Student: The target is a bacterial TIGR04338 family metallohydrolase, and the site mixes greasy side chains with charged ones across strands and helices. How does a 68-residue minibinder cover such a surface without leaving polar groups stripped of water and short of partners?

The target sequence: MTTQNRDVHRSAVYRAEDQWSATLDRGGVVDFFGSVIDVPEQLRFGSLEAAQTYVDDVVAHLGVPPVRVRHRRGGTRAHFSQGEIAIPTTHGWAMRESVVLHEVAHHVCFTDRSSGAHDRYFAATMLVLADIRFGPGAALLLRTGYQAAGVPVEETV

The starting binder: QPRIIYFRNGDQLLAKATITREEDSDEDGDTQVFYAIVEDANGNSTEMRVLYNKKTGKHRFKGRRRER

Here is the predicted structure of the unmutated complex.
């Protein structure tokens, strides 16, 4: 038995989400396996206060505990650490709705399962959040992006 | 019999859209409007508005309008 905690899907999750997030930066019409799907343009937050308000709305809708959004010094990615969402506000790309939702997914998984890994539960949570905030077209696009990247995305009750 | 649109990646079915309702508006234009239940491979489903381009044969799936 290894004592290491391995997050084997981390790179695949970020690759899929980076492509997905870029699509959401424009919104509009996306080719999808012989059809086209509309996706909305994602929000960009002008301040931590705006991001905190957004997160508060999302967690309240889900019925999960509130989570603090704070500034991250050092680094270029948002991350979930010590029960908080940390965003490098000096990097405008990090103040995007899809990036913040990724950290909300970590908060949910940590609350429900004490997990911080980019595992199948993370992916399932992210797909739920994508559906709630962007709608079913965006969620379907993310699901196929995860599948193409090798992220486990099966889930039913 | 309802019309079904399949979203496939090779042999893998990713989702299907079952047309449930058709609007009669704008029949001499390029676009016909339907509503569909889109089901993914895991059984999750939602309704989407579908615009069908009569000249190209393409379906365009519209998401739910974003709230505020």
């Amino acid at each position: 038995m290894t004592t290491q905690n391995r997050d084997v899907h981390r790179s695949a999750v970020y690759r899929a989400e980076d492509q997905w997030s870029a699509t959401l930066d424009r919104g509009g019409v996306v080719d999808f396996f012989g059809s086209v799907i509309d996706v909305p343009e994602q929000l960009r937050f002008g301040s931590l206060e705006a991001a905190q308000t957004y997160v508060d709305d999302v967690v309240a809708h889900l019925g999960v505990p509130p989570v603090r959004v704070r500034h991250r010094r050092g680094g270029t990615r948002a991350h979930f650490s010590q029960g908080e969402i940390a965003i490098p506000t000096t990097h405008g790309w990090a103040m995007r709705e899809s990036v913040v939702l990724h950290e909300v997914a970590h908060h949910v998984c940590f609350t429900d399962r004490s997990s911080g890994a980019h595992d199948r539960y993370f992916a399932a949570t992210m797909l739920v959040l994508a559906d709630i905030r962007f709608g079913p077209g965006a969620a379907l696009l993310l699901r196929t992006g995860y599948q193409a990247a090798g992220v486990p995305v099966e889930e039913t009750v | 019999q309802p019309r079904i649109i399949y979203f496939r990646n090779g042999d893998q079915l990713l989702a299907k859209a079952t047309i449930t309702r058709e609007e009669d508006s704008d029949e001499d234009g390029d676009t016909q409007v339907f509503y569909a239940i889109v089901e993914d491979a895991n059984g999750n489903s939602t309704e989407m508005r579908v615009l069908y381009n009569k000249k190209t044969g393409k379906h365009r799936f519209k998401g739910r309008r974003r709230e505020r």

Tutor: We can compare one swap at a time with the template, meaning the best design so far. Every structure and binding effect here is computed, not measured.

Student: The first step is L14A, in the binder's second strand. The starting design has no reliable placement on the target, so L14 has no known partners. Is predicted binding better or worse?

Tutor: Worse. The variant has no reliable placement either, so contacts can't explain the difference. L14 stays.

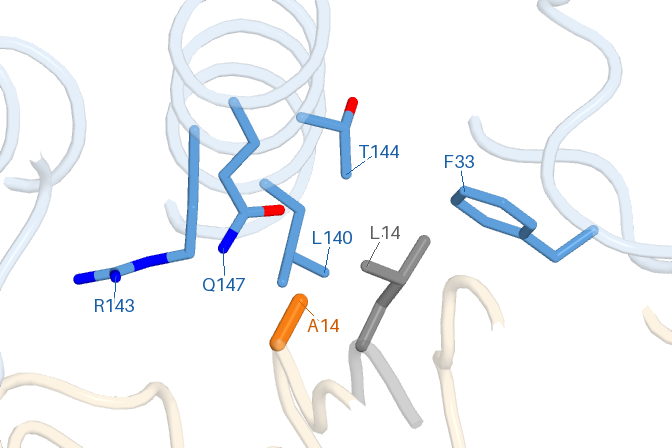
Binder swap L14A near target F33, T144 and Q147, with the old side chain gray, the new one orange and target residues blue. Here and below, any dashes link polar atoms that lie close in one sampled model; the discussion ignores those that don't recur across predictions.

Student: D40, in the binder's third strand, likewise has no assignable contacts. Any binding penalty from D40E?

Tutor: Yes, a predicted penalty. Glutamate keeps the charge and adds a methylene, but without a dependable complex the cause is unclear.

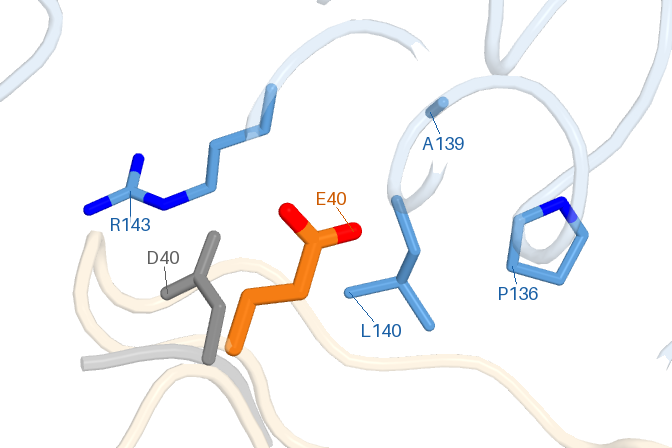
Binder swap D40E with target P136, L140 and R143.

Student: R64 lies in a binder loop, also without known partners. Does the R64I variant lose affinity?

Tutor: No, it gains predicted affinity and becomes the template. The binder now has a placement from which contacts can be read, yet I64 itself makes no consistent contact with the target. The benefit may be indirect, perhaps through the loop's conformation.

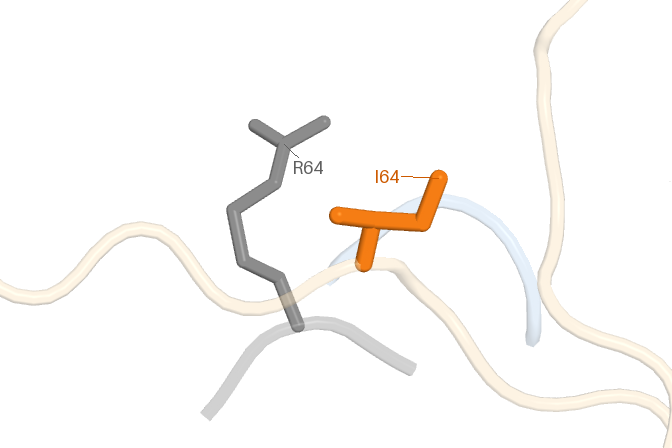
Binder swap R64I, with no target residue close enough to draw.

Student: In this template, R8 in the first strand just grazes target F33. Tell me whether R8Y leaves binding better or worse.

Tutor: Worse, by prediction, and the placement becomes uncertain. Such a marginal contact doesn't explain the loss, but an aromatic ring near another is evidently no guarantee of useful packing.

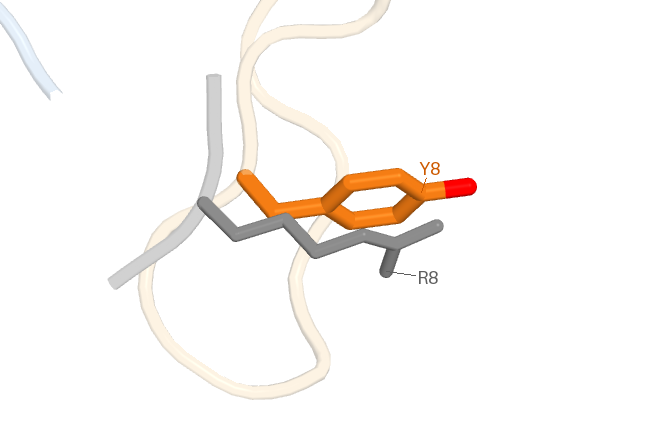
Binder swap R8Y, with no target residue within drawing range.

Student: Binder D40 now rests against target R143 and forms a salt bridge with it. Any penalty from D40W?

Tutor: Yes, a large one is predicted, with no settled binding mode. Tryptophan removes the negative charge that pairs with the arginine, and its bulk may be hard to accommodate.

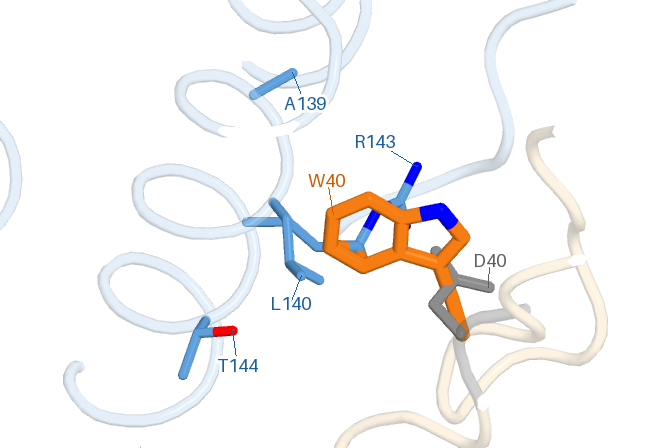
Binder swap D40W with target L140, R143 and T144.

Student: D40Q puts an amide at that same position facing target R143. Does this variant lose affinity?

Tutor: Yes, computed affinity is lost, and the complex is again uncertain. Glutamine can hydrogen-bond but can't form a salt bridge. Since glutamate also fares worse, albeit in the starting design, aspartate's short reach may matter along with its charge.

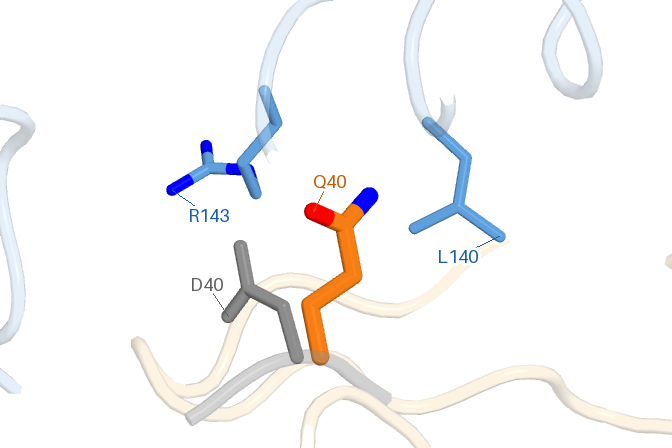
Binder swap D40Q beside target L140 and R143.

Student: F7, in the binder's first strand, nestles against target F32 and F33. Is binding better or worse with F7P?

Tutor: Far worse in the prediction, with no dependable placement. Proline removes the aromatic ring and also lacks the backbone NH used in strand pairing, so both the interface and the binder's sheet could suffer.

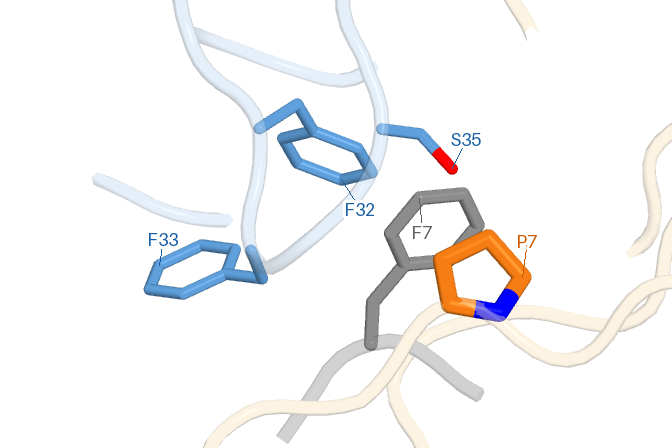
Binder swap F7P with target F32, F33 and S35.

Student: H59, in the binder's fifth strand, makes a backbone-to-backbone hydrogen bond with target V36. Any penalty from H59L?

Tutor: Yes, a large computed penalty, and the binding mode is unresolved. Leucine has the same backbone groups, so that bond alone doesn't explain it. The histidine side chain may help hold the strand in position.

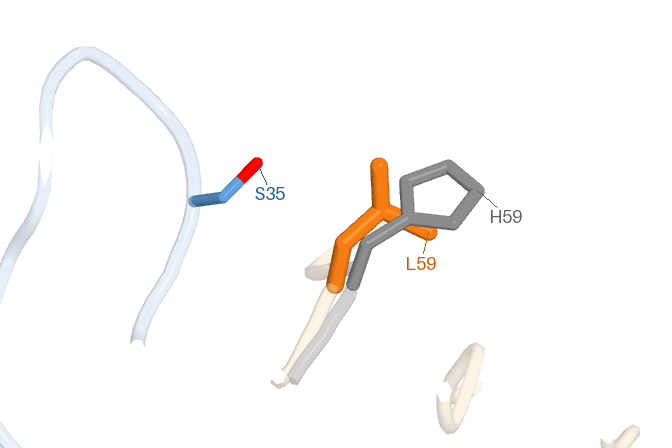
Binder variant H59L laid onto the earlier design's pose, near target S35.

Student: Along that strand, F61 leans on target S35 and I37 while its backbone hydrogen-bonds to those of V36 and D38. Does F61I lose affinity?

Tutor: Yes, a great deal of predicted affinity, along with any clear placement. Isoleucine is hydrophobic and favors strands, so those properties seem insufficient without phenylalanine's reach and flat shape.

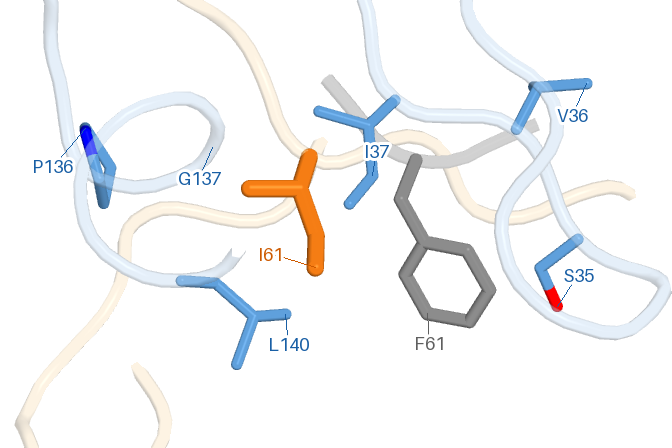
Binder swap F61I with target S35, V36, I37 and L140.

Student: Back to binder F7 and its contacts with target F32 and F33. Tell me whether F7E is better or worse for binding.

Tutor: Far worse, as modelled, and no trustworthy complex emerges. A carboxylate against those rings would probably give up water without gaining a partner for its charge.

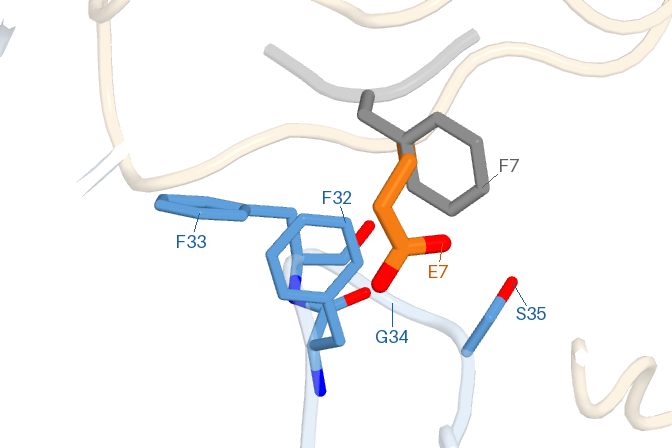
Binder variant F7E laid onto the earlier design's pose, near target F32 and F33.

Student: I5, in the binder's first strand, only brushes target S35. Any penalty from I5H?

Tutor: Yes, a large predicted one, with the placement in doubt. That faint contact hardly accounts for it. Perhaps isoleucine supports the binder's own structure in a way the more polar histidine can't.

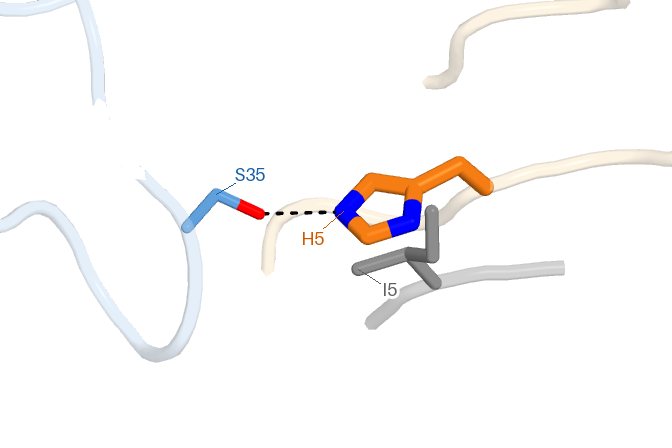
Binder swap I5H beside target S35.

Student: Does the binder lose affinity with F61L, which puts leucine where the ring meets target S35 and I37?

Tutor: Yes, modelled affinity falls steeply, and the binder finds no definite position. Leucine branches at the same carbon as phenylalanine but is smaller and not flat, which again suggests the ring matters.

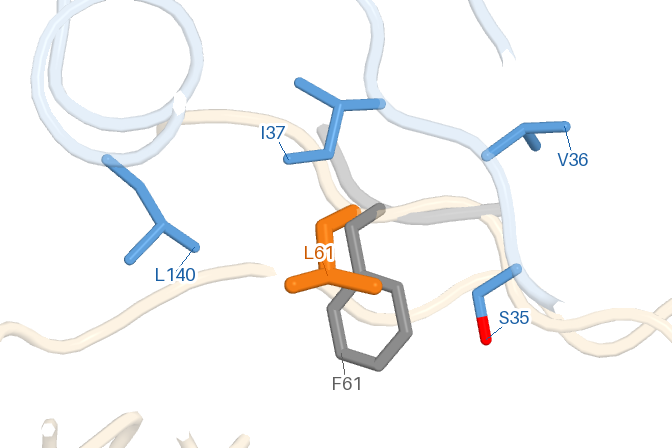
Binder swap F61L with target S35, V36, I37 and L140.

Student: And F61N, at that same position alongside target S35 through D38: better or worse?

Tutor: Predicted binding is far worse, with no reliable arrangement. Asparagine has a flat end but is small and polar. All three replacements could in principle make the backbone bonds, so the strand pairing probably depends on the ring's packing.

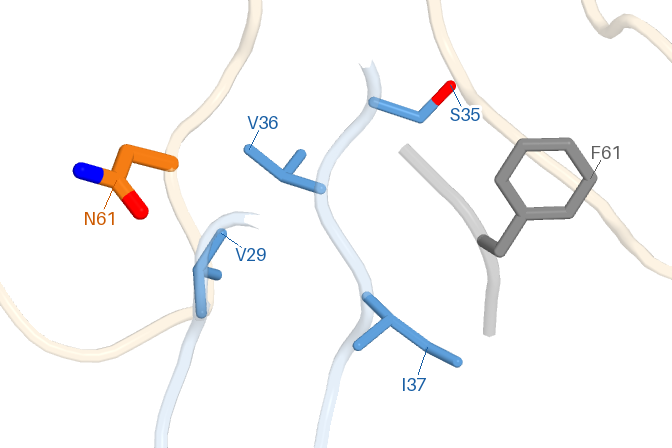
Binder variant F61N laid onto the earlier design's pose, near target S35, V36 and I37.

Student: I5L replaces the binder residue skimming target S35 with its isomer. Any penalty?

Tutor: Yes, a large one in the computation, and the placement is unclear. Hydrophobicity alone seems not to suffice. Both leucine and histidine lack isoleucine's branch next to the backbone, which may steady this strand, though the contacts can't confirm that.

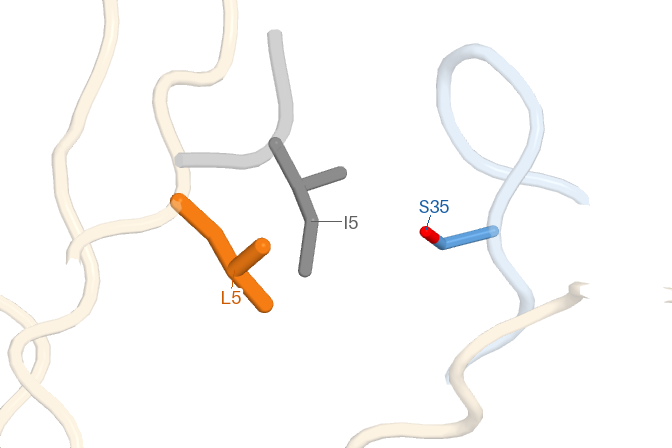
Binder swap I5L beside target S35.

Student: M48, in the binder's fourth strand, touches P136 in a target helix. Does the M48F variant lose affinity?

Tutor: No, it gains a great deal of predicted affinity and becomes the template, with R64I retained. F48 keeps the contact with target P136 and adds G137 and L140. Glycine has no side chain, so it plausibly leaves room for a rigid ring to lie against the helix.

Elsewhere, binder L14 gains target Q147 and A148, and binder N9 moves from target F33 to A148. Part of the gain may therefore come from the whole sheet seating better along the helix.

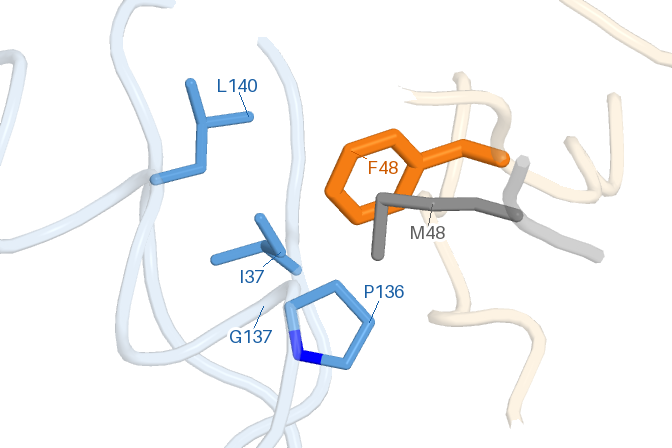
Binder swap M48F with target I37, P136, G137 and L140.

Student: Binder L14 now contacts target F33, T144, Q147 and A148. Tell me whether L14A leaves this template binding better or worse.

Tutor: Far worse, by prediction. Alanine still touches target F33 and T144 but no longer Q147 or A148. Binder N9 also loses target A148, binder Q12 loses its hydrogen bond to the backbone of target Q147, and binder R60 parts from target V29. Leucine's length seems to bridge the target's loop and helix, holding other contacts in place.

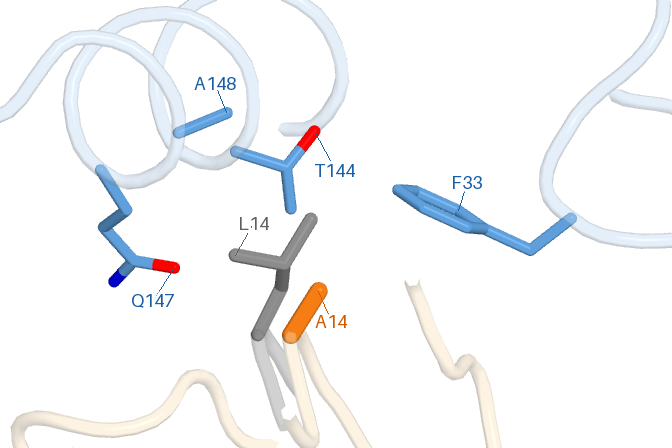
Binder swap L14A with target F33, T144, Q147 and A148.

Student: Binder F7 still lies against target F32 and F33. Any penalty from F7L?

Tutor: None is predicted, and no bonus either, so the template keeps F7. L7 holds target F32 but lets go of F33, which binder N9 picks up. The backbone of binder E39 gains a hydrogen bond to target R143, and binder A41 meets target E154. Meanwhile binder D40 and N44 lose their contacts with R143, salt bridge included. These changes may roughly cancel. Unlike proline or glutamate, tried on the earlier template, leucine offers both a greasy side chain and an ordinary strand backbone.

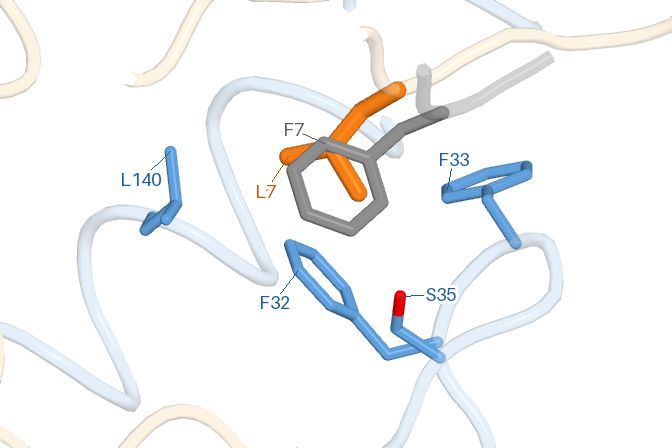
Binder swap F7L with target F32, F33, S35 and L140.

Student: Which design comes out best overall?

Tutor: The one carrying R64I and M48F. It is predicted to bind far better than the start, and its interface is modelled with confidence.

Its sequence: QPRIIYFRNGDQLLAKATITREEDSDEDGDTQVFYAIVEDANGNSTEFRVLYNKKTGKHRFKGIRRER

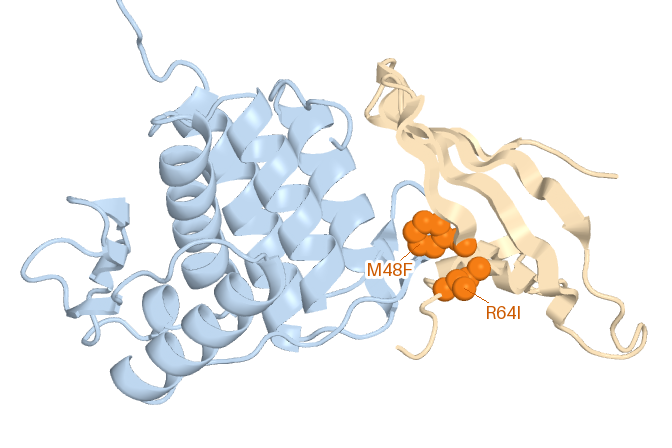
The final complex, with the target pale blue, the binder pale orange and the side chains changed by R64I and M48F as orange spheres.

Student: So what does this target want from a binder?

Tutor: The predictions favor a paired strand backed by hydrophobic packing. Binder H59 and F61 make backbone bonds to the target strand at V36 and D38. Phenylalanine is preferred at binder position 61, against target S35 and I37, and at 48, against target P136, G137 and L140. Position 14 favors leucine's reach from target F33 to A148, while position 7 accepts phenylalanine or leucine against target F32.

Around that packing, the modelled charges are complementary: binder D40 pairs with target R143, and binder R60 and K62, neither tested by a swap, pair with target D38. Binder I5, H59 and I64 are also favored, for reasons the contacts leave open.

The predictions argue against proline or glutamate at binder position 7, trimming 14 to alanine, smaller nonaromatic residues at 61, longer or bulkier ones at 40, and tyrosine at 8. Even a swap between isomers, as at position 5, can carry a large predicted cost.